Designing a minibinder against a DUF4878 domain-containing protein

The binder covers a largely helical surface, with adjoining loops and a short stretch of strand, on a DUF4878 domain-containing protein from Pseudomonas turukhanskensis.

Target sequence: MLTRMPPPSTTSRRAVNLYALLATFTACAESPKLDSLEQVRAFITIVVGQAATDEAEAFALLKAHIEAAKGHCPLSIADLDAIAARFTRAAAQRLADLGEPTGVVEFISEKRVGETMVREQFLQHRGRYPSLWTFDFYRTAGGWTLFSVNTDRDAAELLAF

Starting design, a helical minibinder of 93 residues: SDLSPEELAELHRDFDRFLTALIERIDASGDTSAKARAQRQSLSVLRDMVRRAAETGEPLDGRDMIEMVALVLEPDGYTPESVAELFVEIVTQ

Backbone model:
């Protein structure tokens, strides 16, 4: 039942709309557009969730987002690759110190600077201690675009009194 | 997009139905792995987004929804195209 479904000729409006959606993906299918902060949080949940089983794939999702931004994203591919390499080098120590990911991802905070910048903080739950993920997004005409990701901060910062 | 209010409401219901079916497949599998837990959580976040859009009457971009589901299901070999086909299959049963 692939993209070869027949085009509607006398079918209902529902069928027309469903076939139109399918046709979108036979032409081009890239990365979701992040128009709202709710979409940003959903995207981060997906990325950090993927890191529970394949950390390299999590960074590949971030790379695809930057590539879809067509040069509007302040974070370069080279910068992201450097962050990913540092994260990969720490993998054995992270496992030893924090334990295995459980698959649970927890939204902690969203801090806005006016209408154009946001910082999102999420915890990746693990067997011994959580991993803190911090993302910064910048607003463009094309949507929210990634400009920073940091995994080096200690989750204990959230307990500061 | 040019959806009428009735067509938008149908799209909201279709995506709610779709995401619910996917969550139910995970629950029925008995899989409690980190992968399954993360996938279930991501699908649940997407379903909450659909439900809020339905409550407020806000537009929902079906392309973006399919692409986000495809990111969730990528470990199982799905692409945006195959997710869209699965979506159509489930909502037209």
């Amino acid at each position: 039942m692939l993209t070869r479904m027949p085009p509607p000729s006398t079918t209902s409006r529902r069928a027309v709309n469903l076939y139109a959606l399918l046709a979108t993906f036979t032409a081009c299918a890239e990365s979701p557009k992040l128009d709202s902060l709710e979409q940003v949080r959903a995207f981060i949940t997906i990325v950090v969730g993927q890191a529970a089983t394949d950390e390299a794939e999590a960074f590949a999702l971030l790379k695809a987002h930057i590539e879809a931004a067509k040069g509007h994203c302040p974070l370069s591919i080279a910068d992201l690759d450097a962050i990913a390499a540092r994260f990969t080098r720490a993998a054995a120590q992270r496992l030893a110190d924090l334990g295995e990911p459980t698959g649970v991802v927890e939204f902690i905070s969203e801090k806005r600077v006016g209408e154009t910048m946001v910082r999102e903080q999420f915890l990746q739950h693990r067997g011994r201690y959580p991993s803190l993920w911090t993302f910064d997004f910048y607003r463009t005409a094309g949507g929210w675009t990634l400009f920073s990701v940091n995994t080096d901060r200690d989750a204990a910062e959230l307990l500061a009194f | 997009s040019d959806l009428s209010p009735e067509e938008l409401a149908e799209l909201h219901r279709d995506f709610d139905r779709f995401l619910t079916a996917l969550i139910e497949r995970i629950d029925a599998s008995g899989d409690t792995s980190a992968k399954a837990r993360a996938q279930r959580q991501s699908l649940s976040v997407l379903r909450d987004m659909v439900r809020r859009a339905a409550e407020t009457g806000e537009p929902l971009d079906g392309r973006d929804m399919i692409e986000m589901v495809a990111l969730v299901l990528e470990p199982d070999g799905y692409t945006p195209e195959s997710v869209a086909e699965l979506f159509v299959e489930i909502v037209t049963q």

All structures and effects described here are computed predictions, plausible but unverified by experiment.

1. In this model, Arg63Val with Glu85Phe appears to leave the binder about as good at binding as the starting design. Val63 lies against the target's Thr24 and Phe25, as the arginine does, while Phe85 keeps target Leu22 but loses Leu2. Neither charge seems essential, and the starting design remains the best design so far.

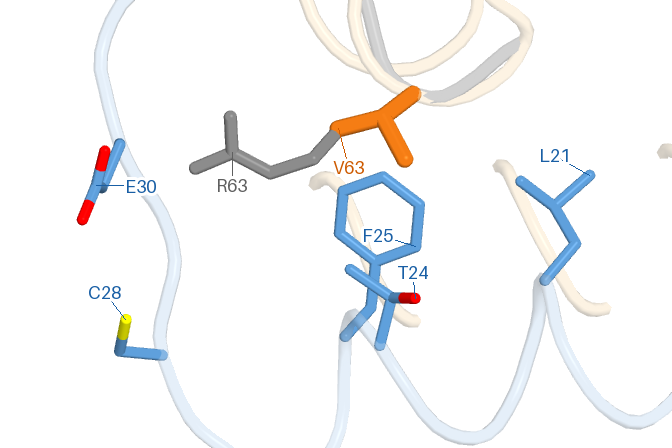
Arg63Val, with the old side chain gray, the new one orange and target residues including Thr24 and Phe25 blue. Only one of the repeated predictions is pictured each time, with dashes for its possible hydrogen bonds; some don't hold up in repeat predictions, and the text doesn't count them.

2. Thr92Met renders the binder far less sticky in the prediction. The threonine, on helix 4, only grazes the target's Arg14 and Leu18, yet the mutant cannot be placed reliably on the target. A longer side chain may not fit here, though the contacts cannot establish that.

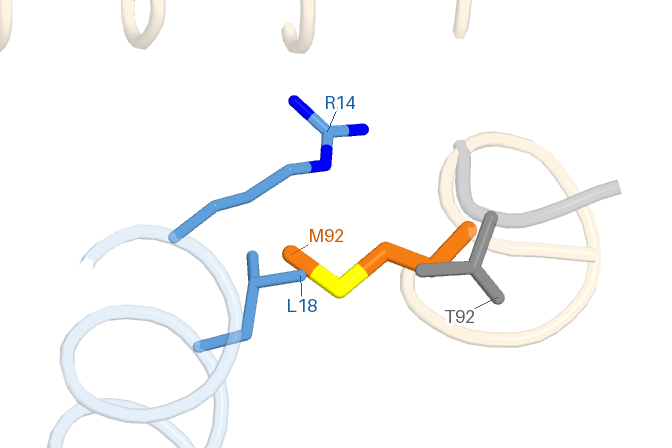
Thr92Met, laid onto the earlier design's pose, beside target Arg14 and Leu18.

3. After Arg37Met, the predicted affinity is far lower. The arginine, on helix 2, hydrogen-bonds to the backbone of the target's Thr102 and rests on its Val104; with methionine, the model finds no dependable arrangement. Methionine has no side-chain donor, which suggests that the hydrogen bond helps anchor the binder to this target loop.

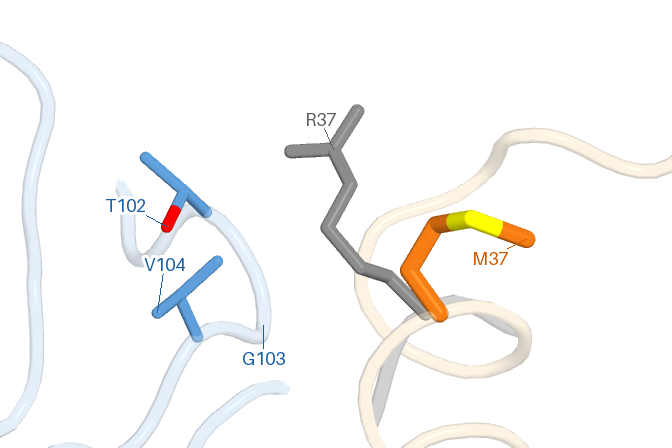
Arg37Met, superposed on the earlier design's pose, with target Thr102, Gly103 and Val104.

4. A quick look at Ala34Lys: it is predicted to help binding. Alanine, on helix 2, reaches only the target's Thr102. Lysine keeps that contact, lies along target Ala52 and Thr53, hydrogen-bonds to the Ala52 backbone and forms a salt bridge with target Glu100. Its length and charged tip probably let it span the gap between a target helix and loop. This mutant becomes the best design so far.

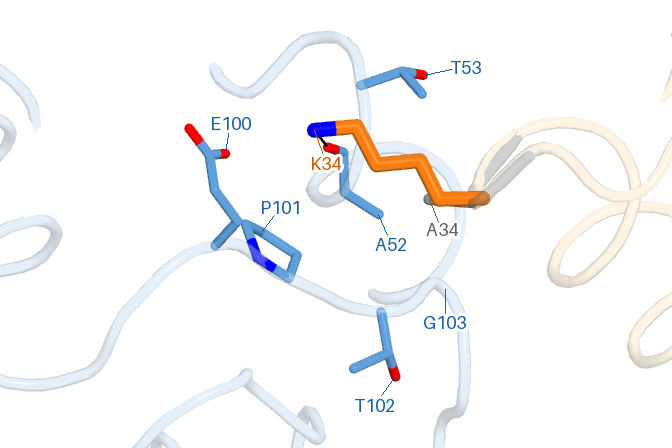
Ala34Lys among target Ala52, Thr53, Glu100 and Thr102.

5. As modelled, Glu7Phe appears to leave the binder worse at binding. The glutamate, on helix 1, makes a salt bridge with the target's Arg13 and a hydrogen bond to its Asn17. Phenylalanine merely leans on that asparagine, apparently a poor exchange on so polar a patch. The binder's Glu10 and Lys34 also lose some packing.

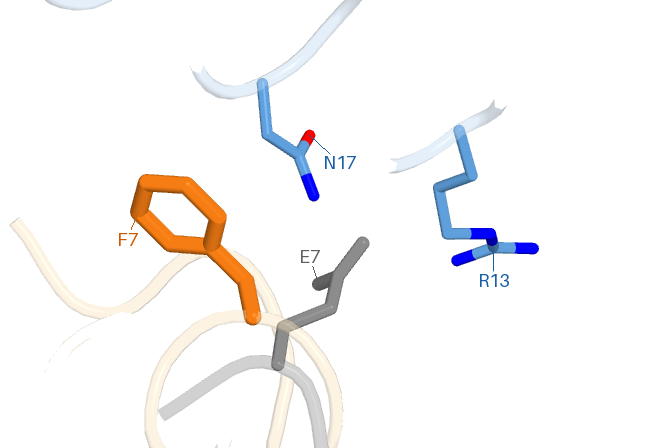
Glu7Phe beside target Arg13 and Asn17.

6. Ala38Glu with Glu74Gln is predicted to render the binder far less sticky. Ala38, on helix 2, nestles against the target's Gly49 and Gly103. Glutamate loses the latter, and the binder's Lys34 comes away from target Ala52 and Thr53. On helix 3, Gln74 replaces a like-charge approach to target Glu57 with a hydrogen bond, which looks favorable. Bulk and charge at position 38 are thus the likelier cause, though neither substitution is tested alone.

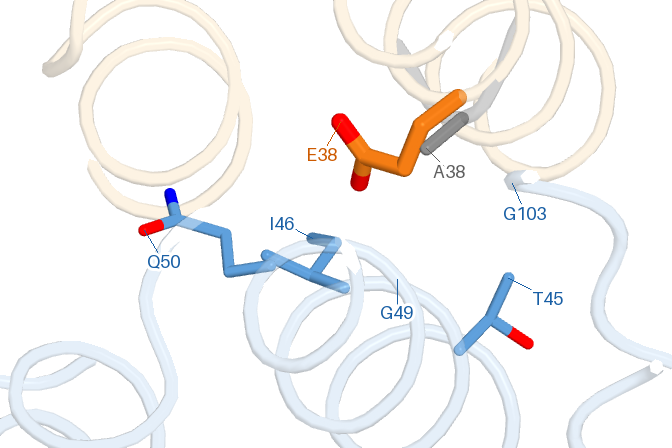
Ala38Glu with target Ile46, Gly49, Gln50 and Gly103.

7. After Glu10Ala and Pro80Ala, the computed affinity is far lower. Ala10 gives up helix 1 packing and a salt bridge with the target's Arg14. On helix 4, Ala80 keeps the proline's contact with target Phe25 but loses Ala29. Lost charge pairing, packing or proline rigidity could each contribute, and this mutant cannot separate them.

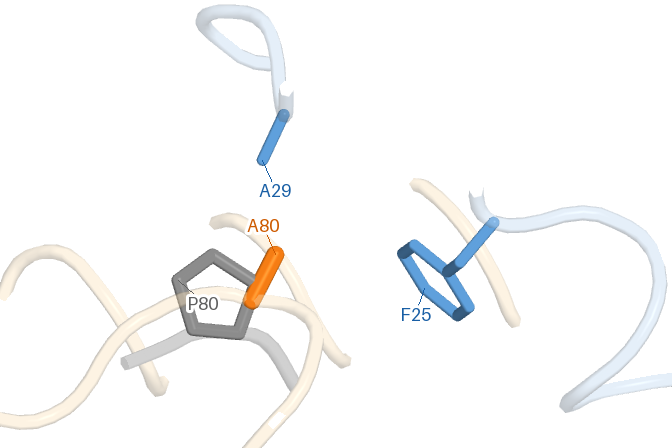
Pro80Ala beside target Phe25 and Ala29.

8. Next, Leu3Val: in the model it seems to hurt binding. The leucine, in the binder's opening loop, just brushes the target's Asn17, and the shorter valine makes no lasting contact. The binder's Lys34 also slips off target Thr102, but such small changes do not clearly explain the loss.

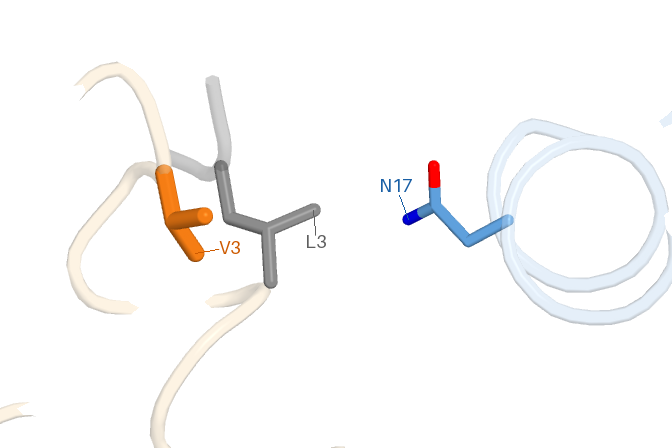
Leu3Val near target Asn17.

9. In this model, Leu46Ile appears to leave the binder worse at binding. This helix 2 position is marginal to the interface: leucine grazes the target's Ala42, and isoleucine grazes the target's Ile46. The contacts offer little explanation, although a beta-branched side chain may sit less comfortably in the helix.

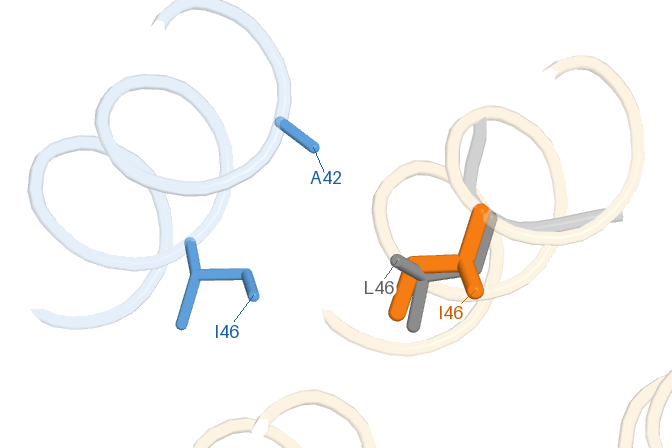
The binder's Leu46Ile, with the target's Ala42 and Ile46.

10. Ala38Asp with Phe87Leu renders the binder far less sticky by prediction. The mutant has no trustworthy placement, so only the old contacts can be read: Ala38 against target Gly49 and Gly103, and Phe87, on helix 4, against target Leu18 and Leu21. An acid at position 38 again accompanies a large loss, consistent with a cramped site, but removing the aromatic ring may matter too.

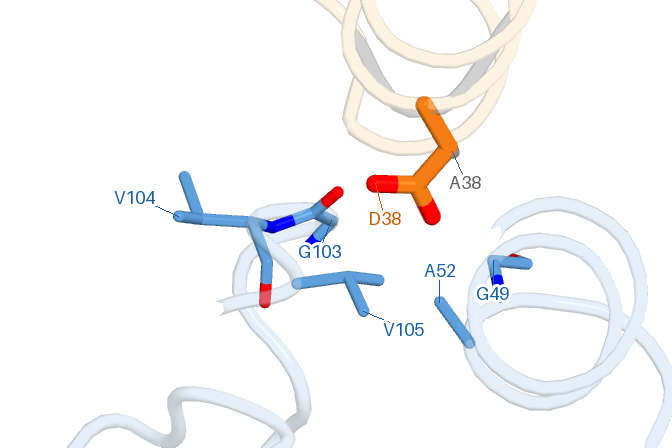
Ala38Asp, laid onto the earlier design's pose, with target Gly49, Ala52 and Gly103.

11. After Asp64Asn and Glu81Arg, the predicted affinity is higher. Asp64, on helix 3, sits near the target's like-charged Asp35. Asparagine removes that charge, keeps the hydrogen bond to the backbone of target Lys33 and adds one to target Gln39, although the binder's Asp61 now approaches target Asp35. On helix 4, Arg81 retains the glutamate's contact with target Phe25 and also reaches target Leu22, packing against it and hydrogen-bonding to its backbone. Either substitution could supply the gain, and both join Lys34 in the best design so far.

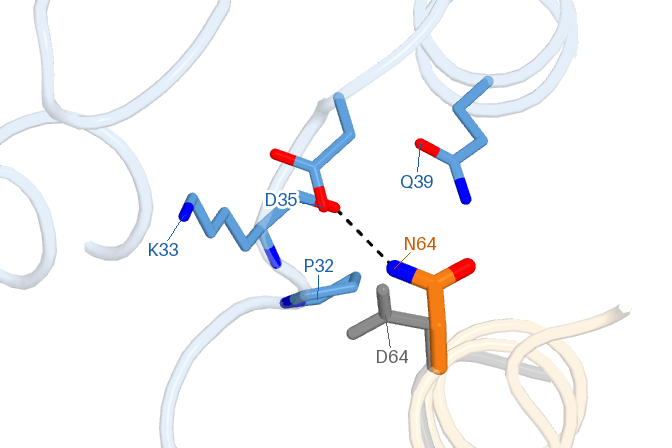
Asp64Asn among target Pro32, Lys33, Asp35 and Gln39.

12. A quick look at Glu67Gln: it seems neutral for predicted binding. On helix 3, glutamine keeps the contact with target Pro32, loses target Phe25 and gains a hydrogen bond to the backbone of target Glu30. The changes may simply cancel, and Glu67 stays.

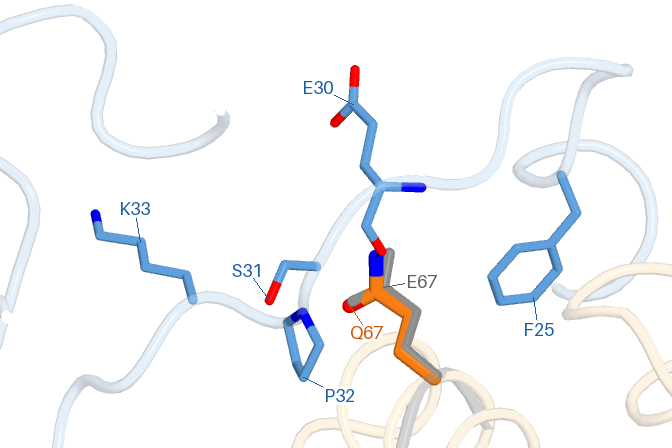
Glu67Gln with target Phe25, Glu30 and Pro32.

13. As modelled, Lys34Ala with Thr92Ser appears to leave binding about the same. Ala34 returns to target Thr102, giving up the lysine's contacts with target Ala52, Thr53 and Glu100. Ser92, like threonine, only skims target Arg14 and Leu18. Given the lysine's earlier benefit, this is surprising, and the contacts do not explain it. Serine may compensate, or Asn64 and Arg81 may make the lysine less important. Neither substitution is kept.

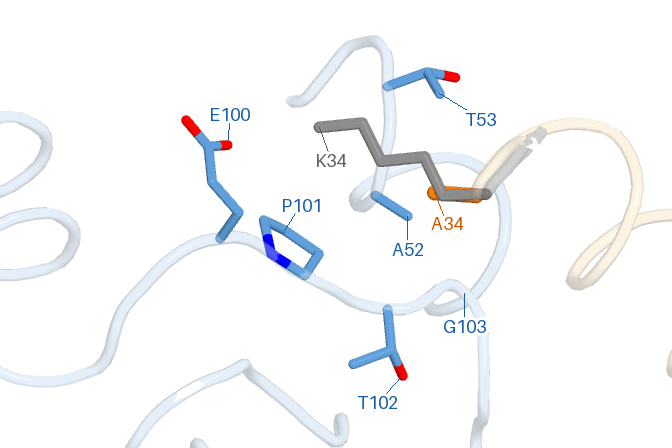
Lys34Ala among target Ala52, Thr53, Glu100 and Thr102.

14. Arg52Tyr is predicted to render the binder no more or less sticky. The arginine, on helix 2, forms a salt bridge with the target's Glu38, whereas tyrosine rests against that residue. Either the packing replaces the bridge or the bridge is worth little. The best design so far is unchanged.

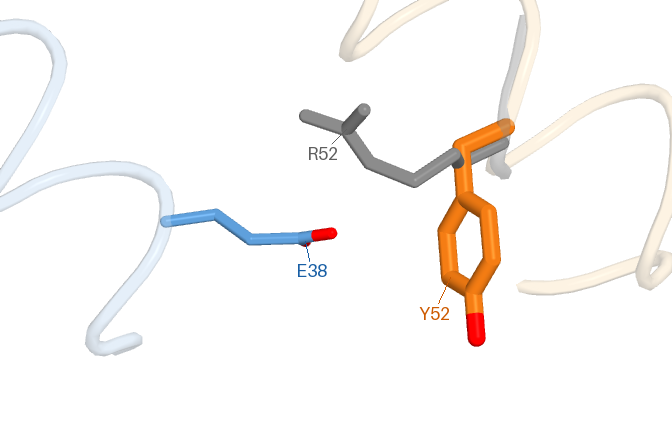
Arg52Tyr beside target Glu38.

15. After Arg52Met, the expected affinity is about the same. Methionine loses the salt bridge to target Glu38 and makes no persistent contact in its place. Taken with the tyrosine mutant, this suggests that the bridge contributes little. Arg52 stays.

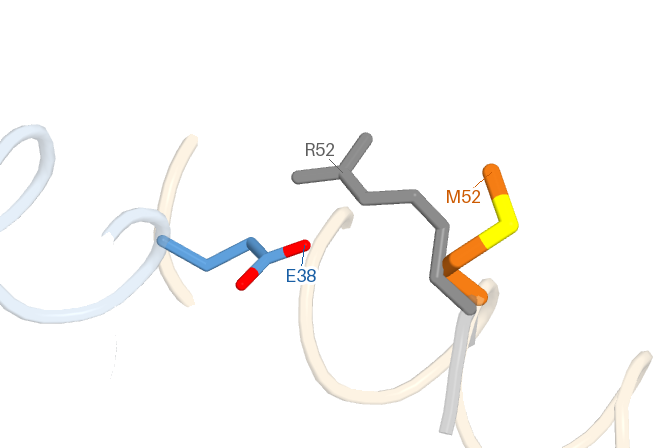
Arg52Met near target Glu38.

The best design overall is mutant 11, which carries Ala34Lys, Asp64Asn and Glu81Arg. It is predicted to bind far better than the starting design, with a confidently modelled interface.

Final sequence: SDLSPEELAELHRDFDRFLTALIERIDASGDTSKKARAQRQSLSVLRDMVRRAAETGEPLDGRNMIEMVALVLEPDGYTPRSVAELFVEIVTQ

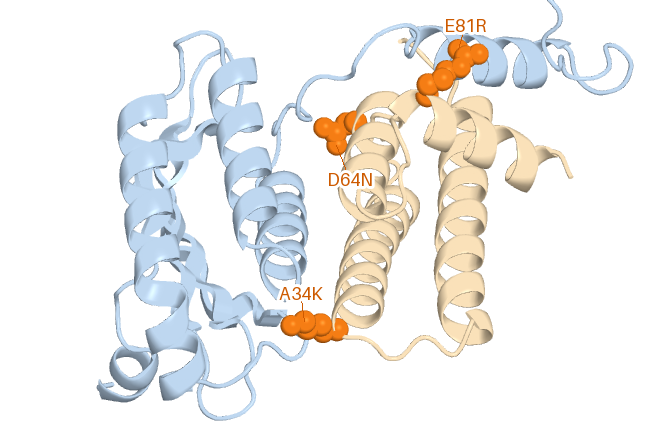
The whole final complex, with the target pale blue, the binder pale orange and side chains that differ from the start as orange spheres.

The predictions favor a binder that surrounds nonpolar packing with well-placed polar groups. The binder's Met68, Leu71 and Val72 cover the target's Pro32, Phe43 and Ile46, though no mutant tests them, while its Pro80, Ala84 and Phe87 cover the target's Leu18, Leu21, Leu22 and Phe25. Helix 1 does best with an acid at position 7, and probably at 10, facing the target's Arg13 and Arg14. Helix 2 wants arginine at 37 to bond to the target backbone and, by inference, a small residue at 38. Lysine at 34 helps in at least one setting. A neutral amide at 64 and arginine at 81 are favored as a pair.

Binder positions 52, 63, 67 and 85 tolerate the replacements tried. The predictions argue against nonpolar replacements at 7 and 37, acids at 38, methionine at 92 and removing Glu10 and Pro80 together. They also favor keeping leucine at 3 and 46, where even conservative, beta-branched substitutions weaken modelled binding.